# Mutating a minibinder against kinesin light chain

The starting design was a 66-residue minibinder that lay with two helices against a largely helical stretch of kinesin light chain.

Target sequence: MEQYQRALEIKLKALGPDHSSTAIGYDSIGNLFRDQGKFEDAMEQYQRALEIRLKALGPDHSSIASTCHCIGNVLSDQGKHEEAMEQYQRALEIKLKALGPDHSSTAITYHSIGNLLHKQGKYEDAMEQYQIA

Starting design: MLSKKEQIEKLDAQLFDLFEANGQLRKAGKYEAEKNGIDKDKVALKLTILMFAIIEIFDAIKKEIQ

Predicted structure:
Amino acid sequence: MEQYQRALEIKLKALGPDHSSTAIGYDSIGNLFRDQGKFEDAMEQYQRALEIRLKALGPDHSSIASTCHCIGNVLSDQGKHEEAMEQYQRALEIKLKALGPDHSSTAITYHSIGNLLHKQGKYEDAMEQYQIA
Amino acid sequence: MLSKKEQIEKLDAQLFDLFEANGQLRKAGKYEAEKNGIDKDKVALKLTILMFAIIEIFDAIKKEIQ
């Protein structure tokens, strides 16, 4: 419903100076735009989340990887497979260093890389990523 | 006993875990809605509303610590 989405956007602007909450809010609205196929609007929200996290935490914090992953998802939906892979690999590098190979967040990125490879018909490569996940 | 900084960091990590879990629920919920001829956009919206409620709860908890 359009009125509920407008209310969420108002709530997003009302979130305080807390970097984590505001960035997650932007990512959440970005995910909603992605679900609607509004890919440009989704990317705009992710860019705002990324800006907040870069300023507050620096480029190597695990939450940067989360936004990169979300961007990868939108690029994958758009069929931009090379760009999506670049974003997923960036997210994976950060998560491996910050969280380690066994963290659930790391596994989610491996799974998304597998899905991207599957879309490209690279089934053996996709299976390798799923087995890591 | 955790310092205030460590408590905030733990809450941020937990909030992030819930954000990722919400993402997985959206994926599963949209799939089931589409499979059953139900409006998947309404499912996505409801889960986004849930995520904002979770954010607000975590903000309130952090405010009490600080």
């Amino acid at each position: 419903m359009e009125q509920y989405q407008r209310a969420l956007e108002i709530k997003l602007k009302a979130l305080g100076p807390d970097h984590s909450s505001t960035a997650i809010g932007y990512d959440s609205i970005g995910n909603l735009f992605r679900d609607q196929g509004k890919f440009e609007d989704a990317m705009e929200q992710y860019q705002r989340a990324l800006e907040i996290r870069l300023k507050a935490l620096g480029p190597d914090h695990s939450s940067i990887a989360s936004t990169c992953h979300c961007i990868g998802n939108v690029l994958s939906d758009q069929g931009k497979h090379e760009e999506a892979m670049e974003q997923y690999q960036r997210a994976l590098e950060i998560k491996l260093k910050a969280l380690g190979p066994d963290h659930s967040s790391t596994a989610i990125t491996y799974h998304s890389i597998g899905n991207l490879l599957h879309k490209q018909g690279k089934y053996e490569d996709a299976m390798e990523q799923y087995q890591i996940a | 006993m955790l310092s205030k900084k460590e408590q905030i960091e733990k809450l941020d990590a937990q909030l992030f875990d819930l954000f990722e879990a919400n993402g997985q629920l959206r994926k599963a919920g949209k799939y089931e809605a589409e499979k059953n001829g139900i409006d998947k956009d309404k499912v996505a919206l409801k889960l986004t509303i849930l995520m904002f409620a979770i954010i607000e709860i975590f903000d309130a908890i952090k405010k009490e610590i600080q």

On the binder's first helix, Leu15 and Phe19 rested against target Ile24, while Glu20 formed a salt bridge with target Lys95. On its second, Leu45, Ile49 and Phe52 covered a greasy patch around target Tyr4, Leu8 and Leu12, and Glu56 and Lys62 paired with target Lys11 and Asp18.

Every structure and every verdict on binding here was computed, not measured. Each mutant was built from and compared with the parent, the best design up to that point.

## 1. K27R + D41N

With K27R + D41N, the starting design was predicted to be outperformed as a binder. Asp41 had only grazed target Asp35, whereas Asn41 settled against target Met1. Removing a negative charge near Asp35 may have helped, though the mutations were not tested separately. Arg27 held no steady contact. This mutant became the parent.

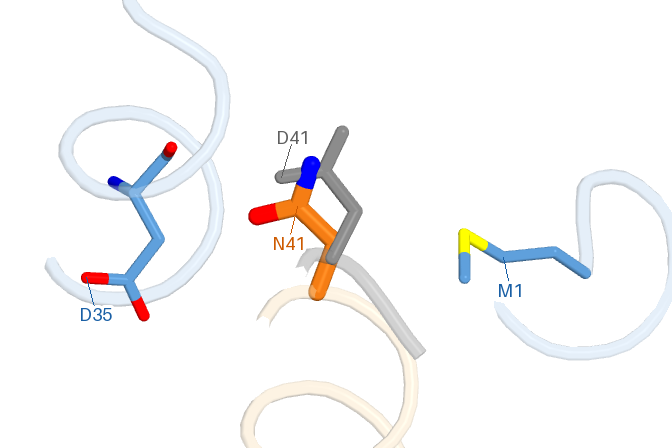
D41N near target Met1 and Asp35, with the old side chain gray, the new one orange and target residues blue. These views use one predicted model apiece and draw its polar contacts as dashes; some don't hold up in repeat predictions, and the text doesn't count them.

## 2. F16E + G23T + R26H

F16E + G23T + R26H enhanced predicted affinity. Phe16 had leaned on target Ile24, Ser63 and Ser66; Glu16 hydrogen-bonded to both serines and added a salt bridge with target Arg53. Thr23 gave a previously idle position a hydrogen bond to target Asn31, and His26 replaced arginine's salt bridge to target Asp35 with a hydrogen bond. These polar matches plausibly shared the credit, and all three mutations were carried forward.

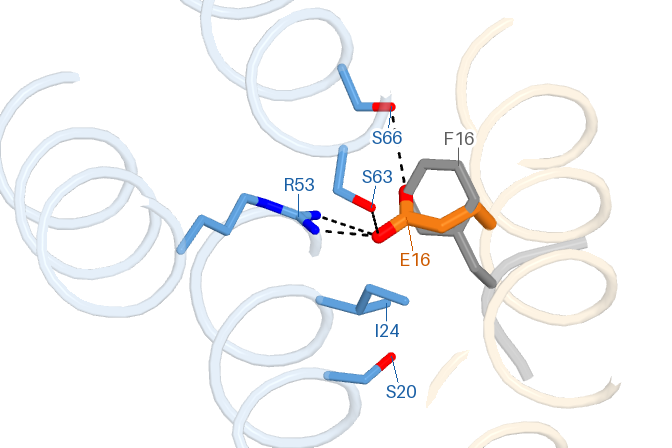
F16E among target Ile24, Arg53, Ser63 and Ser66.

## 3. A21R + R27K + I61L

When A21R + R27K + I61L was made, modelled binding stayed about where it was. Binder positions 21 and 61 had no steady contact before or after, and either side chain at 27 merely brushed target Asn115. The parent was retained.

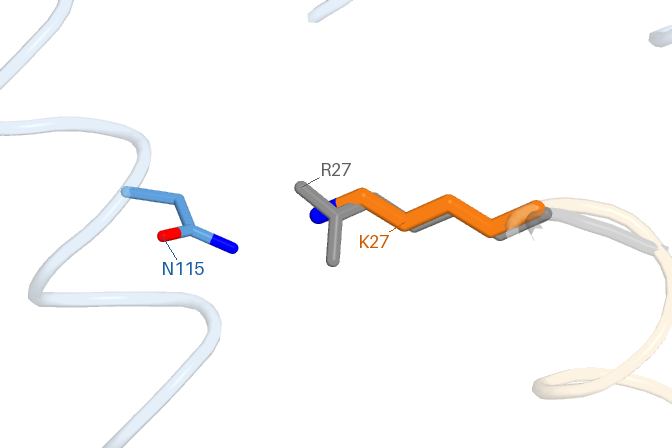
R27K beside target Asn115.

## 4. D12A + K40V

The affinity of D12A + K40V was estimated to be far below the parent's. Asp12 had sat against target Ser20, close to the like-charged Asp18, and Lys40 had hardly reached target Asp35. The mutant could not be placed confidently on the target, so contacts offered no explanation. It was set aside.

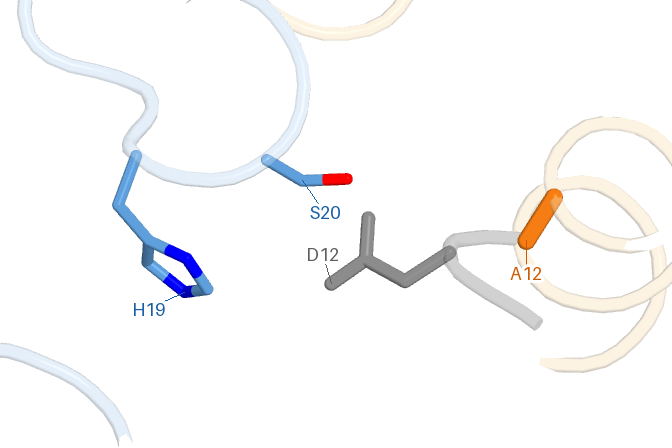
D12A near target His19 and Ser20, with the mutant laid onto the parent's pose.

## 5. E20P + T23V

The E20P + T23V complex was predicted to hold together far less tightly. Pro20 gave up glutamate's salt bridge with target Lys95 and hydrogen bond to Ser105, and proline also tends to disrupt helices. Valine resembles threonine without its hydroxyl, so Val23 lost the hydrogen bond to target Asn31. Neither was kept.

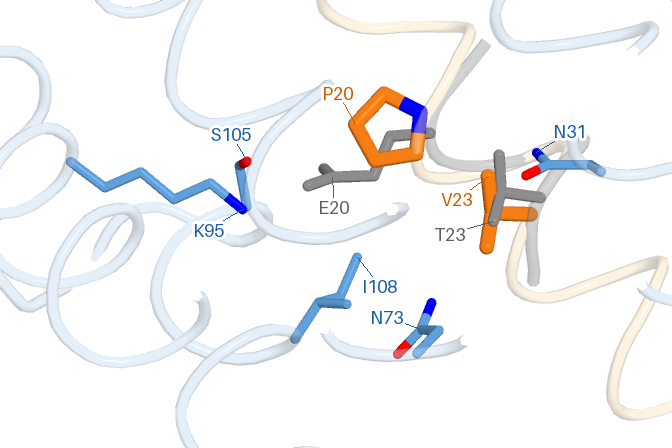
E20P + T23V with target Asn31, Lys95, Ser105 and Ile108.

## 6. L15P + E16G

Modelling suggested that L15P + E16G severely hindered recognition. Both binder positions nearly lost touch with target Ile24, and glycine had no side chain to offer target Arg53, Ser63 or Ser66. Adjacent proline and glycine probably destabilized the helix too. The parent stood.

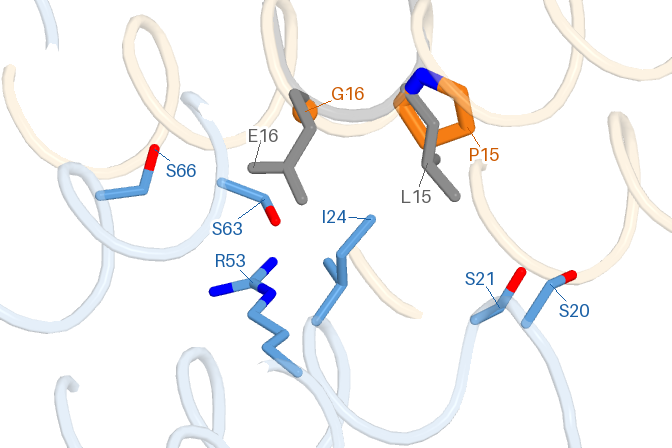
L15P + E16G facing target Ile24, Arg53, Ser63 and Ser66.

## 7. E16Q + K62Q

Against E16Q + K62Q, the parent remained the better predicted binder. Gln16 still hydrogen-bonded to target Arg53 and Ser66 but lacked glutamate's charge, while Gln62 lost lysine's salt bridge with target Asp18. Either missing charge pair could have mattered.

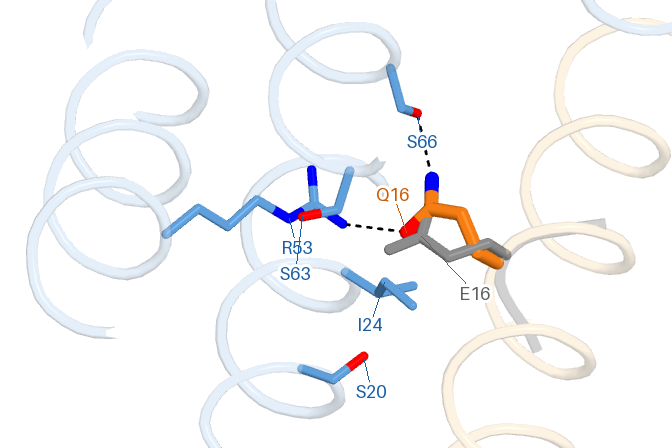
E16Q with target Arg53, Ser63 and Ser66.

## 8. H26W + M51L

H26W + M51L sharply reduced computed affinity and was dropped. Trp26 kept histidine's contacts with target Asn31 and Asp35 and also reached Leu32, but binder Thr23 lost its hydrogen bond to Asn31, perhaps displaced by the larger ring. Leu51 only skimmed target Ser28, where methionine had packed.

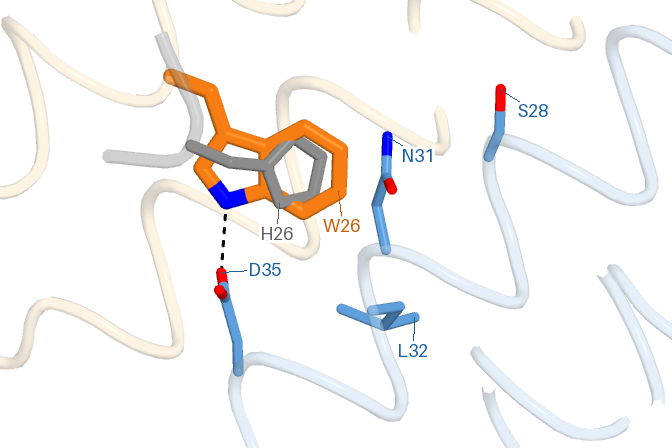
H26W beside target Asn31, Leu32 and Asp35.

## 9. L15V + T23V

With L15V + T23V, predicted binding went down. Val15 still reached target Ile24, as leucine had. Val23 again lost the hydrogen bond to target Asn31, and binder His26 again stopped packing against Asn31 and Asp35, hinting that threonine helped seat this region. The parent stayed.

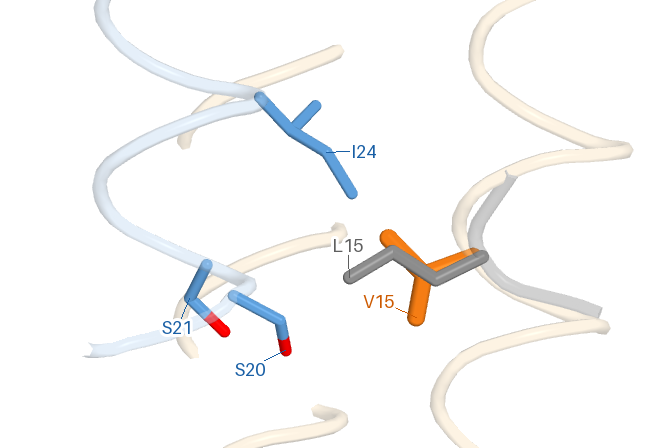
L15V near target Ser20, Ser21 and Ile24.

## 10. E16L + K40M

The affinity of E16L + K40M was estimated to be close to the parent's, so it was not adopted. Leu16 traded glutamate's polar bonds for packing against target Ser63 and Ser66, while Met40 made firmer contact with target Asp35 than lysine had. Either packing sufficed at position 16, or Met40 offset a loss there.

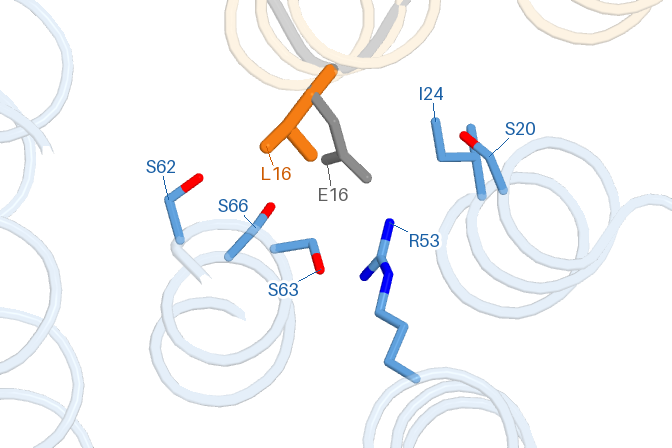
E16L among target Arg53, Ser63 and Ser66.

## 11. F19R + H26R

The F19R + H26R complex was predicted to be far weaker. Phe19 had spread across target Ile24, Asp27, Ser28 and Cys70. Arg19 kept only Ile24 of these and, despite hydrogen-bonding to Ser66, brought positive charge near target Arg53, a likely penalty. Arg26 restored its original salt bridge with target Asp35. Both were discarded.

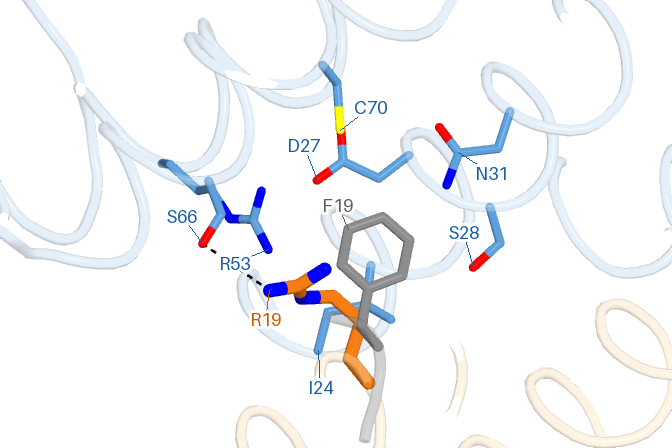
F19R with target Ile24, Asp27, Arg53, Ser66 and Cys70.

## 12. L15Y + M51S + I55S

Modelling suggested that L15Y + M51S + I55S greatly impaired recognition. Tyr15 stayed on target Ile24. The new serines hydrogen-bonded to target Ser28 and Ser21, but gave up the packing of Met51 and Ile55. Small polar groups were probably poor substitutes for that nonpolar bulk, and the parent was kept.

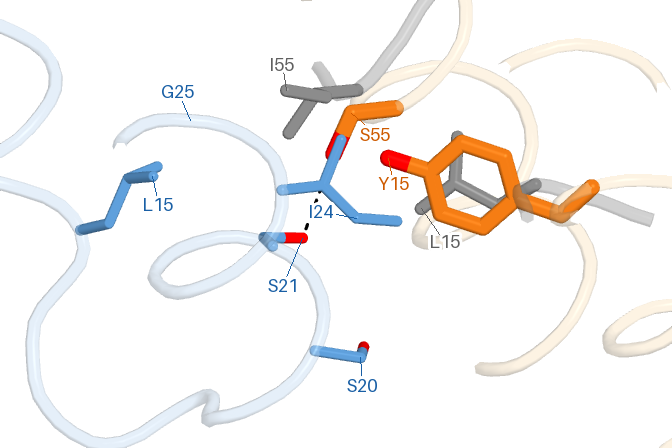
L15Y + I55S around target Ser21 and Ile24.

## 13. E16T + K62L

The parent was expected to bind better than E16T + K62L and stayed in place. The shorter Thr16 lost the salt bridge with target Arg53 and scarcely reached Ser63 or Ser66, providing neither polar bonds nor packing. Leu62 could not pair with target Asp18.

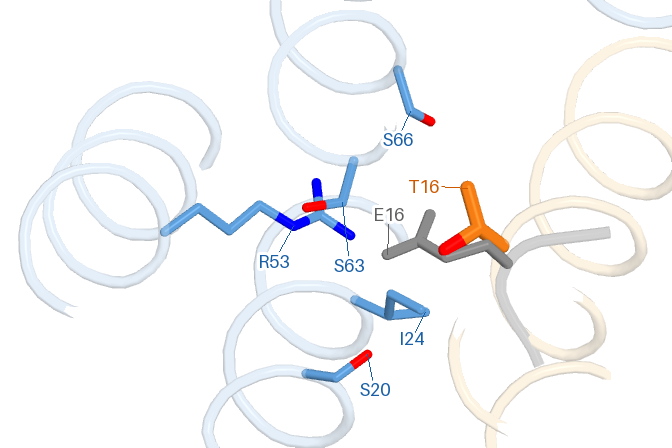
E16T facing target Ile24, Arg53, Ser63 and Ser66.

## 14. F19V + L45F + K62R

F19V + L45F + K62R cut predicted affinity steeply. Val19 retained only target Ile24 from the ring's broad footprint. Phe45 stayed on target Tyr4 but exchanged Met1 for Leu8. Arg62, though still positive, lost the salt bridge with target Asp18, so charge alone did not secure that pairing. None was carried forward.

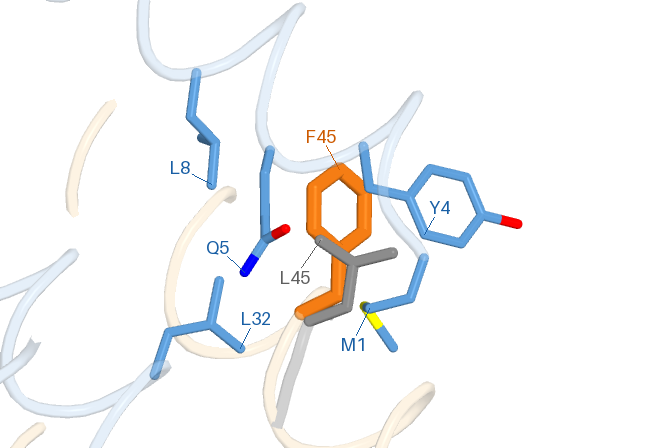
L45F among target Met1, Tyr4 and Leu8.

## 15. E16T + F52I + K62D

With E16T + F52I + K62D, modelled binding fell a long way. Ile52 kept target Leu8, Lys11 and Gly25 but lost Leu12, Ser28 and Ile29, apparently underfilling the ring's site. Thr16 again made only glancing contact, and Asp62 reversed the charge that had paired with target Asp18. The parent stood.

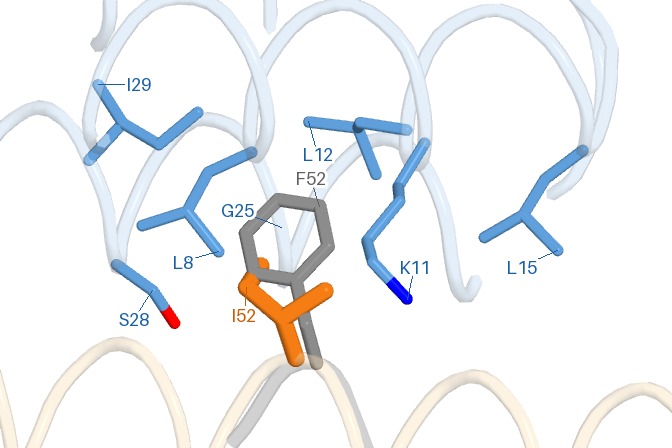
F52I with target Leu8, Lys11, Leu12, Gly25 and Ile29.

## 16. E20R + F52V

The affinity of E20R + F52V was estimated to be much lower than the parent's. Arg20 hydrogen-bonded to target Ser66 and Ser105 but forfeited the salt bridge with Lys95. Val52 no longer reached target Gly25, Ser28 or Ile29, again suggesting that this site needed a large side chain. The mutant was dropped.

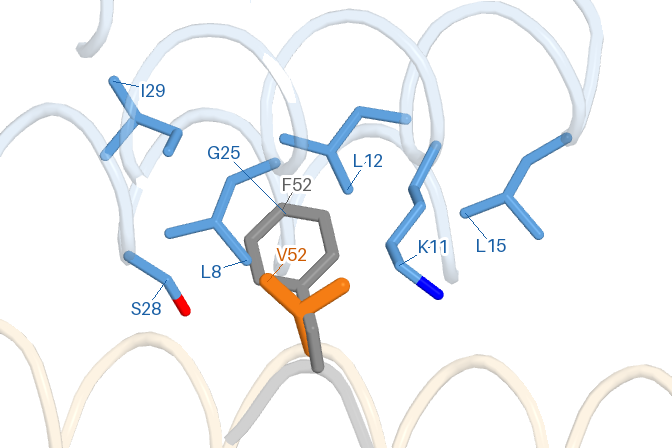
F52V with target Leu8, Leu12, Gly25, Ser28 and Ile29.

## 17. A21R + K40V

The A21R + K40V complex was predicted to be tighter than the parent's, and both mutations were kept. Arg21 just brushed target Ser104, Val40 grazed target Asp35 as lysine had, and binder Leu45 gained contact with target Gln5. These small shifts did not clearly explain the gain. Since K40V was tolerated here, D12A became the likelier cause of the drop in mutant 4.

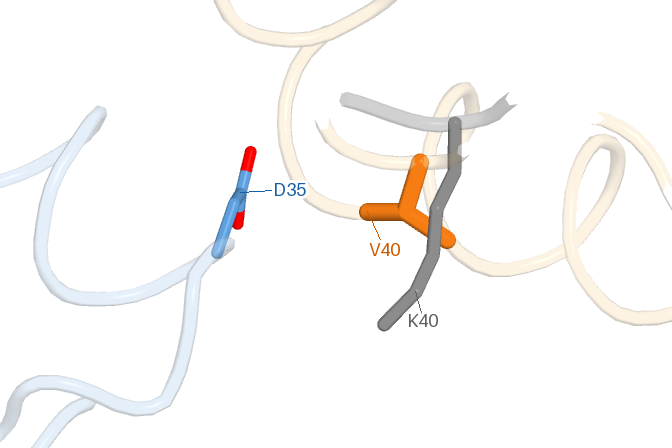
K40V beside target Asp35.

## The resulting design

The best design overall combined F16E + A21R + G23T + R26H + K27R + K40V + D41N. It had a confidently modelled interface and was predicted to bind far better than the start.

Final design: MLSKKEQIEKLDAQLEDLFERNTQLHRAGKYEAEKNGIDVNKVALKLTILMFAIIEIFDAIKKEIQ

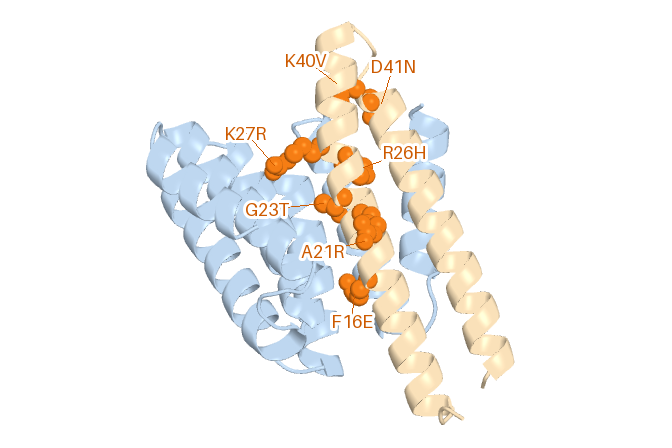
The whole final complex, with the target pale blue, the binder pale orange and side chains that differ from the start as orange spheres.

## What this target wants from a binder

Because mutations came in groups, each position's role remained an inference. The predictions favored large nonpolar side chains at the center: Phe52 between target Leu8, Leu12 and Ile29, and Phe19 across target Ile24 and Cys70. Binder Leu15, Leu45, Ile49, Met51 and Ile55 supplied the surrounding packing.

Around this core, they favored matched polar partners: Glu20 for target Lys95, Lys62 for target Asp18, Thr23 for target Asn31 and His26 for target Asp35. Position 16 suited glutamate, which reached target Arg53 and the nearby serines, though leucine was tolerated alongside K40M. Asp12 seemed worth keeping despite its like-charged neighbor.

The predictions argued against shrinking either central phenylalanine, swapping nonpolar packing for serines, placing proline within the first helix, or putting arginine at binder positions 19 and 20, near the target's own positive charges.